# Designing a nanobody against a HicB family protein

The target is a predicted nuclease of the RNase H fold, HicB family, from Ruminococcus, possibly just one domain of it.

Target sequence: MAKYAYPAIFKAEKSGYSVSFPDISGCFTQGDTLEEAKDNSKDALCLMLYDIEEKGEAIPEVSKLKEIQAKCKDIACIINCDTSEYRSHFKKLGLH

Starting nanobody, numbered sequentially like the target: EVQLVESGGGLVQAGGSLRLSCVASGITSGLLYMAWYRQPPGNERDWVATIGIRRTSYADSVKGRFTVSRDNAKNTLYLQMNSLEPEDTATYYCWDLLHQIWGQGTLVTVSS

Backbone model:
Amino acid sequence: MAKYAYPAIFKAEKSGYSVSFPDISGCFTQGDTLEEAKDNSKDALCLMLYDIEEKGEAIPEVSKLKEIQAKCKDIACIINCDTSEYRSHFKKLGLH
Amino acid sequence: EVQLVESGGGLVQAGGSLRLSCVASGITSGLLYMAWYRQPPGNERDWVATIGIRRTSYADSVKGRFTVSRDNAKNTLYLQMNSLEPEDTATYYCWDLLHQIWGQGTLVTVSS
């Protein structure tokens, strides 16, 4: 079981928000509202961290939220992820 | 190696419908977190829809008209587009988060 917390950057778009994780290369998503974007970002983060765990790769270092926020005018907040909890959803999709 | 190939694009009259497909090869885990984006001529790539493990989500401009779905038995992602408008004209791309890859795109042209 592993629990993680990573800062995410939420950039307002013409409609909705785009989300990126400074510490997780290639991990991005979107949402029509901030609430949707936060929820989608949790799934995106969990999937990427699950994959890192399965490959036995090193867990990326976590940047400090204050340092991330100081570098941009976009919304920055911590997204929490529990990869053990996330694994239960694979069964519900019928994925083997 | 994972590859994504979109198809189903074409010319359609306003008010019409199209169903896009994105076939994934080289995947053994299933389609877990996928999205559709589109790039209108001369513009940036815009988000359209996401299908993740727990939910689907849509850009406001397509809600109620577009439906994303997947068939993991065929490793295929779909985008059903109804009530098409000229502003839906774009090249449509599928994207796989886990493998961090894009398809080559399929062009949709909606004429008035």

All structures and binding effects here are computed, and none has been tested by experiment.

## Variant 1

Q: What does mutating the nanobody's tyrosine 33 to asparagine do?

A: Predicted affinity is higher, and this becomes the parent sequence. In CDR1, Tyr33 hydrogen bonds to the target's Thr29 and Asn40 backbone and lies against Asp43, Ala44 and Leu47. Asn33 keeps only the Leu47 contact. Lost contacts don't explain a gain, but a smaller residue may let neighboring loops settle better.

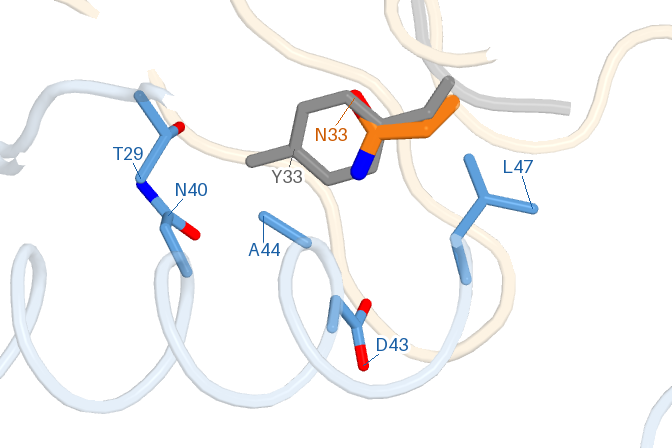
Tyrosine 33 (old side chain, gray) to asparagine (new, orange) is shown with target Thr29, Asn40, Asp43, Ala44 and Leu47 (blue). Throughout, dashed lines are the polar contacts of just the one model drawn; the text goes by what most predictions agree on, which may be fewer bonds.

## Variant 2

Q: What about tryptophan 95 to arginine in CDR3?

A: The variant is predicted to bind far worse and is dropped. Trp95 rests against the target's Phe28, while with arginine the complex cannot be modeled reliably. A flexible, charged chain probably substitutes poorly for the ring, either at the interface or within the nanobody.

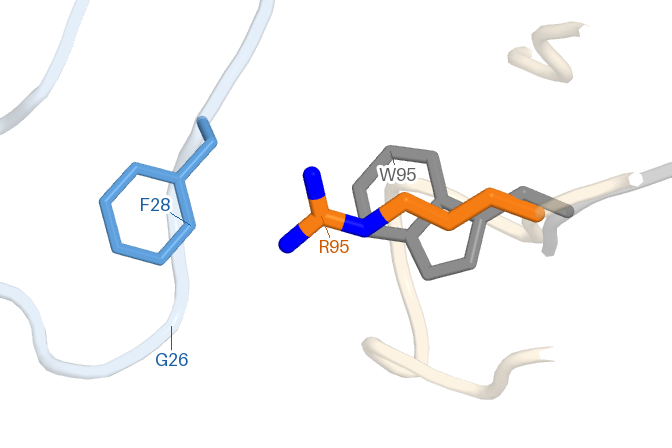
Tryptophan 95 to arginine appears beside target Gly26 and Phe28.

## Variant 3

Q: How do serine 29 to arginine and arginine 54 to phenylalanine fare together?

A: They are predicted to bind more tightly, and both join the parent sequence. Ser29 hardly reaches the target, whereas Arg29 forms a salt bridge with its Asp51 and contacts Tyr50 and Glu54. In CDR2, Phe54 gives up a salt bridge to target Asp43 but nestles among Lys42, Asp43, Cys46, Glu85, Tyr86 and His89. Either mutation could account for the gain.

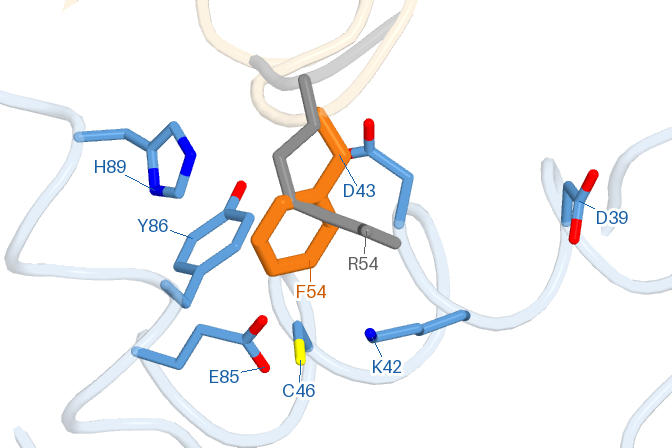
Arginine 54 to phenylalanine is shown among target Lys42, Asp43, Cys46, Glu85, Tyr86 and His89.

## Variant 4

Q: What happens with isoleucine 53 to glycine and leucine 97 to phenylalanine?

A: Predicted affinity is much lower, and no dependable binding arrangement emerges. Ile53 normally meets the target's Tyr86, His89 and Phe90, and Leu97 its Ala44, Leu47 and Met48. Glycine removes one hydrophobic anchor while phenylalanine may crowd another.

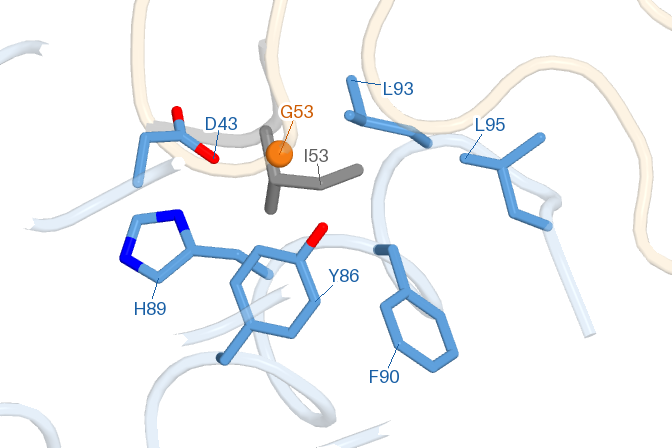
Isoleucine 53 to glycine is shown near target Tyr86, His89 and Phe90.

## Variant 5

Q: And asparagine 33 to lysine with serine 57 to leucine?

A: This is expected to be a much weaker binder. Lys33 hydrogen bonds to target Asn40 and reaches Asp43 and Ala44. Leu57 touches target Glu36 and Asn40 but loses serine's hydrogen bond to the latter. Burying a charge or setting leucine against polar residues could each be costly.

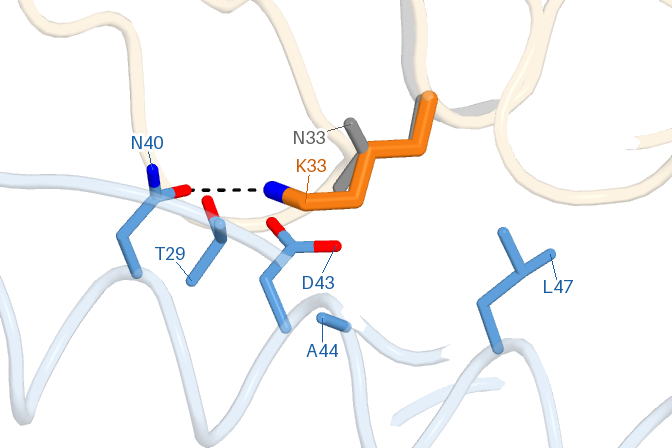
Asparagine 33 to lysine faces target Asn40, Asp43 and Ala44.

## Variant 6

Q: What comes of asparagine 33 to methionine and leucine 98 to valine?

A: The pair is predicted to bind far more weakly. Met33 presses against the target's Asn40, Asp43 and Ala44, and Val98 retains leucine's partners, target Leu47 and Asp51. The Ile53 backbone loses its hydrogen bond to target Asp43. Bulk at 33 may be disruptive, though valine could share the blame.

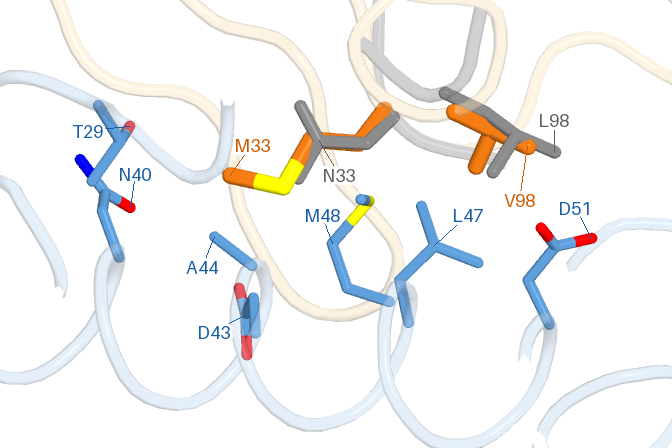
Asparagine 33 to methionine and leucine 98 to valine appear with target Asn40, Asp43, Ala44, Leu47 and Asp51.

## Variant 7

Q: How about phenylalanine 54 to tryptophan and leucine 98 to phenylalanine?

A: Predicted affinity is far lower. Both residues keep their partners, and Trp54 even adds a hydrogen bond to target His89. Elsewhere, the nanobody's Tyr37 and Thr50 lose hydrogen bonds to target Gln30. The larger rings may shift the fit, but the contacts don't explain so large a drop.

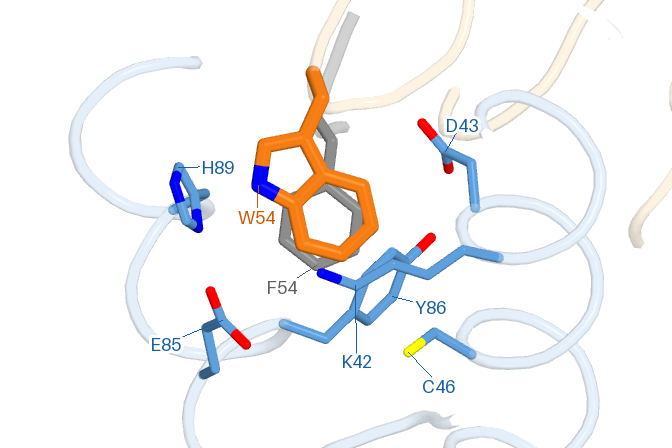
Phenylalanine 54 to tryptophan is shown with target Asp43, Cys46, Tyr86 and His89.

## Variant 8

Q: What follows from arginine 29 to glutamate and leucine 97 to valine?

A: The variant is predicted to bind worse. Glu29 loses arginine's salt bridge to target Asp51 and may be repelled by that acidic patch. The shorter Val97 still touches target Leu47 but no longer reaches Ala44 or Met48. Both are plausible causes.

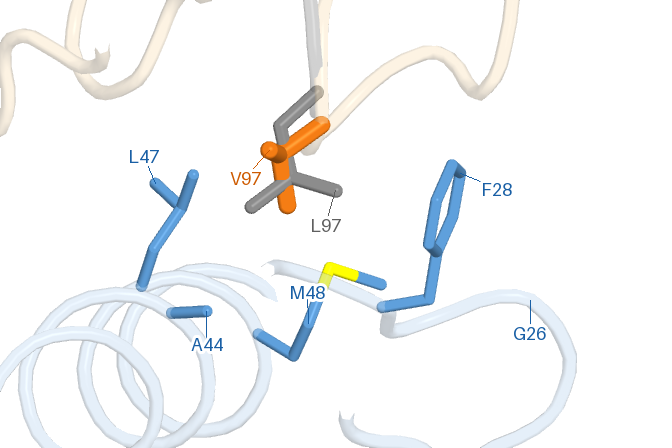
Leucine 97 to valine sits near target Ala44, Leu47 and Met48.

## Variant 9

Q: What is the effect of glycine 52 to glutamate and tyrosine 58 to histidine?

A: A much weaker binder is expected. Gly52 only grazes target Asp43, while Glu52 lies against Asn40 and Asp43, bringing negative charges together. Position 58 stays at the fringe near target Asp32, so repulsion at 52 is the likelier explanation.

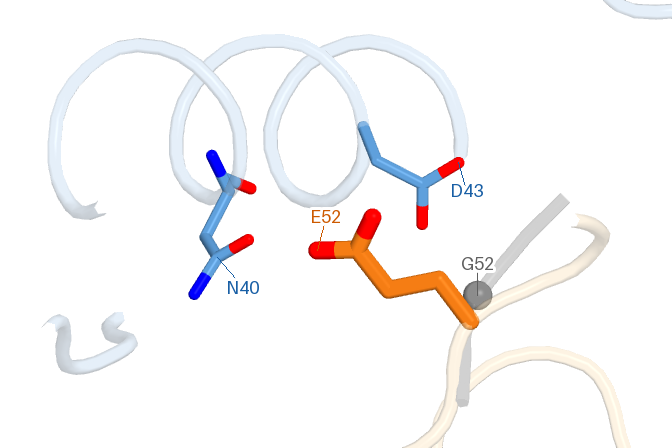
Glycine 52 to glutamate is shown beside target Asn40 and Asp43.

## Variant 10

Q: How do phenylalanine 54 to methionine and arginine 55 to leucine compare?

A: Predicted affinity is about the same, so the parent sequence stays. Met54 retains the target's Lys42, Asp43, Tyr86 and His89, though not Cys46 or Glu85. Leu55 lies along target Asp39, Asn40 and Asp43. A flexible hydrophobic chain apparently can stand in for the ring, at least in this pairing.

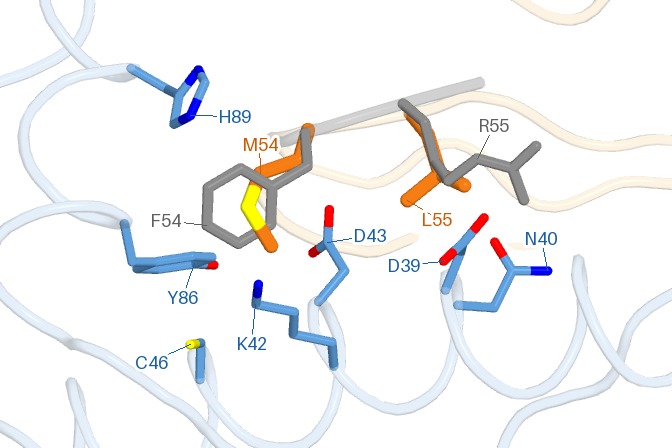
Phenylalanine 54 to methionine and arginine 55 to leucine appear with target Asp39, Asn40, Asp43, Tyr86 and His89.

## Variant 11

Q: What about isoleucine 53 to phenylalanine and arginine 55 to lysine?

A: The variant is predicted to bind about as well and is not kept. Phe53 preserves isoleucine's contacts and extends to target Leu93 and Leu95, while Lys55 forms a salt bridge with target Asp39. Hydrogen bonds to target Gln30 disappear, perhaps offsetting these additions.

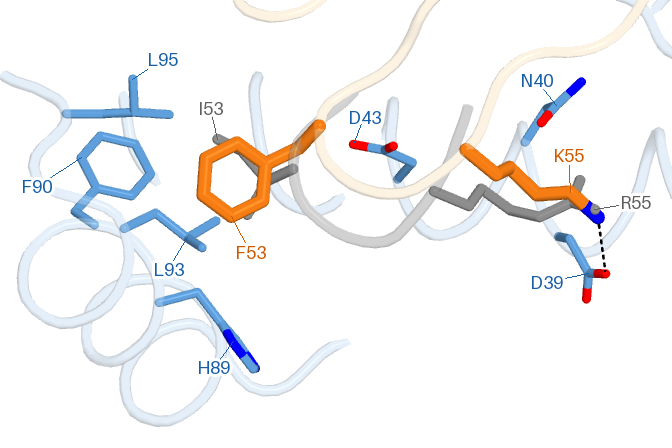
Isoleucine 53 to phenylalanine and arginine 55 to lysine are shown with target Asp39, His89, Phe90, Leu93 and Leu95.

## Variant 12

Q: What do leucine 32 to phenylalanine and alanine 59 to methionine do?

A: This is expected to be a stronger binder, and it becomes the parent sequence. Phe32 meets the same target residues as leucine (Leu47, Tyr50, Phe90 and Leu95) and may fill that hydrophobic hollow more fully. Met59, like alanine, only skims target Asp32. The ring is the likelier contributor, though it is not tested alone.

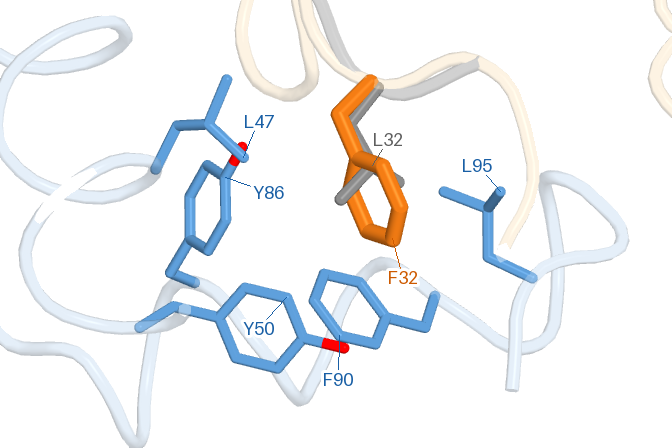
Leucine 32 to phenylalanine sits among target Leu47, Tyr50, Tyr86 and Leu95.

## Variant 13

Q: And glycine 52 to asparagine with tyrosine 58 to glycine?

A: Predicted affinity hardly moves, and the parent sequence stands. Asn52 rests against target Asp43 without the charge clash of glutamate. Position 58 has little contact with the target either way, which may be why its ring seems dispensable.

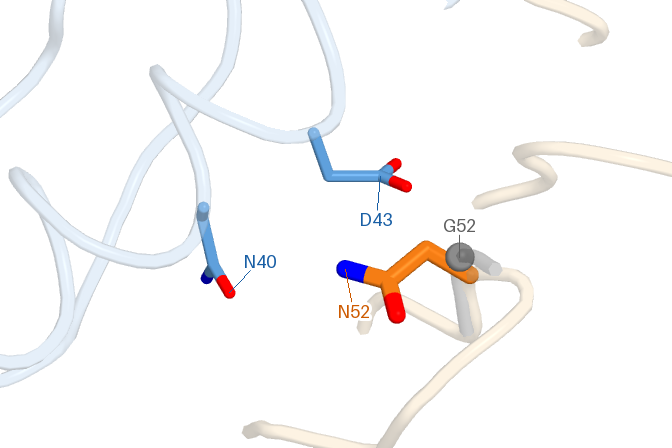
Glycine 52 to asparagine is shown next to target Asn40 and Asp43.

## Variant 14

Q: What happens with glycine 30 to leucine and glycine 52 to aspartate?

A: The variant is predicted to bind much worse, with no trustworthy model of the complex. Asp52 would again put a negative charge near target Asp43. Leu30 might also crowd target Leu95, which Gly30 just brushes, or strain CDR1.

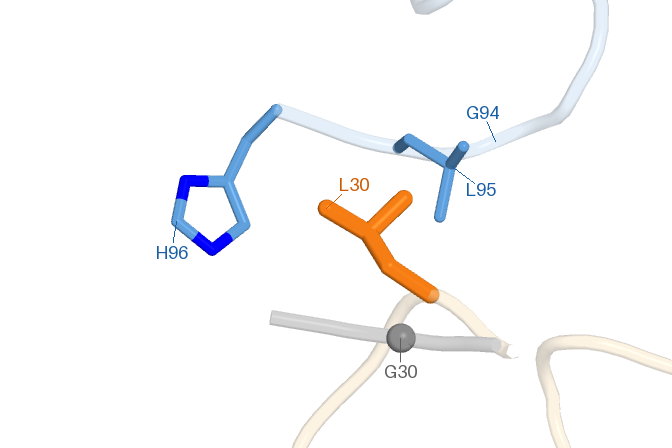
Glycine 30 to leucine, overlaid on the parent's pose, appears near target Gly94, Leu95 and His96.

## Variant 15

Q: What if arginine 29 goes back to serine?

A: Predicted affinity is essentially unchanged, and Arg29 stays. Ser29 loses the salt bridge to target Asp51 but makes a backbone hydrogen bond with His96. The bridge therefore seems optional here, hinting that Phe54 supplied more of the gain in variant 3.

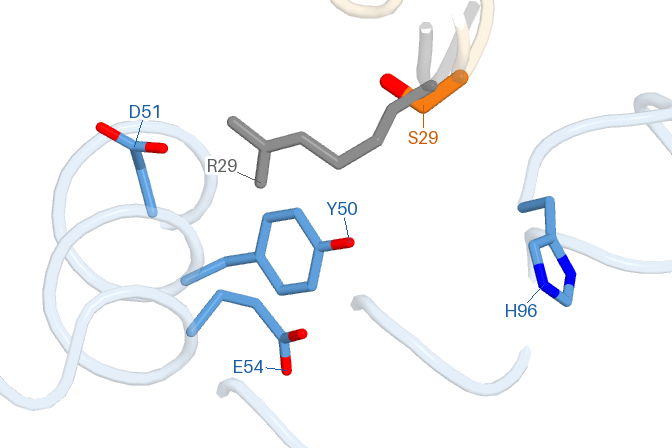
Arginine 29 to serine is shown with target Tyr50, Asp51, Glu54 and His96.

## Variant 16

Q: What about reverting phenylalanine 32 to leucine and asparagine 33 to tyrosine?

A: The nanobody is predicted to bind more weakly. Leu32 loses touch with target Leu95. Tyr33 regains its hydrogen bond to target Thr29, but the framework's Trp47 pulls away from target Gly31 and Asp32. The result agrees with variants 1 and 12 without separating the two positions.

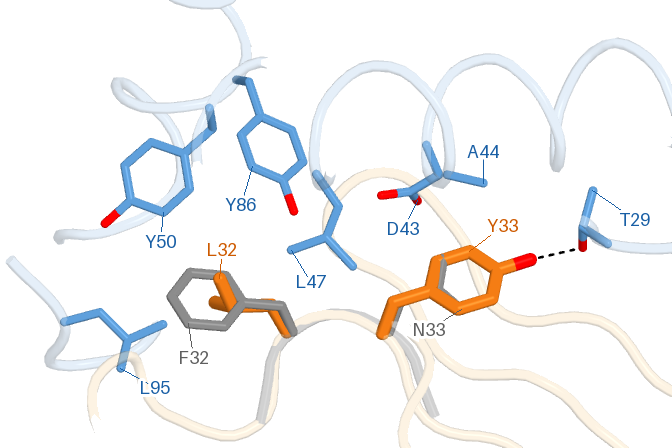
Phenylalanine 32 to leucine and asparagine 33 to tyrosine appear with target Thr29, Asp43, Leu47, Tyr50 and Leu95.

## Variant 17

Q: How do arginine 55 to lysine and glutamine 100 to lysine fare?

A: The variant is expected to bind comparably and is set aside. Lys55 preserves the salt bridge to target Asp39. In CDR3, Lys100 still touches target Gly26 but loses glutamine's hydrogen bond to its backbone, apparently at little cost.

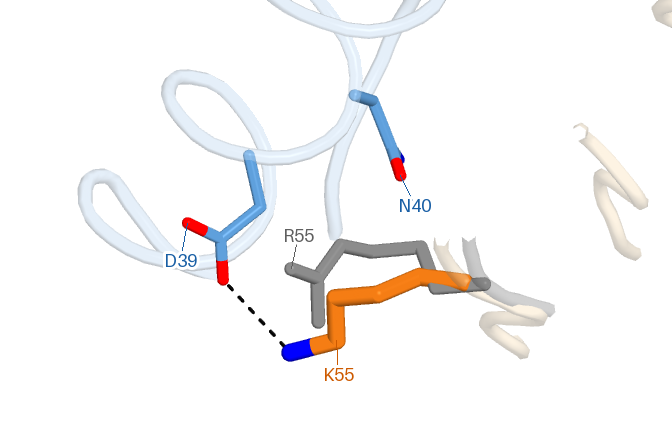
Arginine 55 to lysine is shown beside target Asp39 and Asn40.

## Variant 18

Q: What does leucine 97 to phenylalanine do alone?

A: Predicted affinity is lower. Leu97 fits against the target's Ala44 and Leu47, whereas Phe97 leaves both for Thr29, suggesting the ring is too large for leucine's spot. The steeper fall in variant 4 may reflect the added loss of Ile53, although that parent sequence differed.

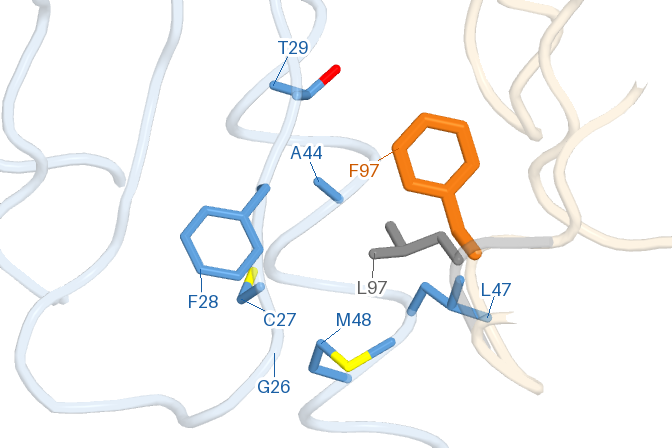
Leucine 97 to phenylalanine appears with target Thr29, Ala44 and Leu47.

## Variant 19

Q: What comes of threonine 28 to serine and arginine 29 to lysine?

A: The pair is predicted to bind similarly, leaving the parent sequence in place. Ser28 loses threonine's faint contact with target His96, and Lys29 forms its salt bridge with target Glu54 instead of Asp51. This edge of CDR1 seems tolerant of conservative mutations.

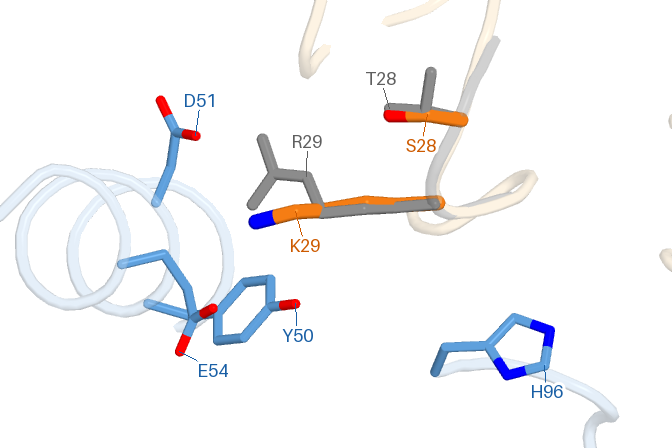
Arginine 29 to lysine and threonine 28 to serine are shown near target Asp51, Glu54 and His96.

## What this target wants

The best design is variant 12, which carries Arg29, Phe32, Asn33, Phe54 and Met59. It is predicted to bind far more tightly than the starting nanobody, with a confidently modeled interface.

Final sequence: EVQLVESGGGLVQAGGSLRLSCVASGITRGLFNMAWYRQPPGNERDWVATIGIFRTSYMDSVKGRFTVSRDNAKNTLYLQMNSLEPEDTATYYCWDLLHQIWGQGTLVTVSS

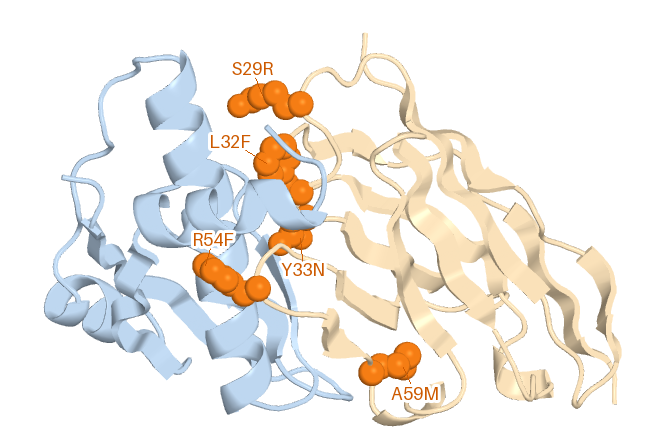
The final complex shows the target in pale blue, the nanobody in pale orange and the mutated side chains as orange spheres.

The predictions favor hydrophobic side chains against the target's helices. That means phenylalanine at nanobody position 32, by target Leu47, Tyr50, Phe90 and Leu95, and isoleucine or phenylalanine at 53 with phenylalanine or methionine at 54, by target Tyr86 and His89. They also favor leucines at 97 and 98 against target Leu47, tryptophan at 95 and a small asparagine at 33.

Around this core, Ser57 hydrogen bonds to target Asn40, and the framework's Trp47 and Lys63 meet target Asp32. Positive residues at 29 and 55 suit the nearby target acids but appear optional.

The models argue against arginine at 95, phenylalanine at 97 and long side chains at 33. Acids at 29 or 52, glycine at 53 and tryptophan at 54 also look unfavorable, though each appears only alongside another mutation.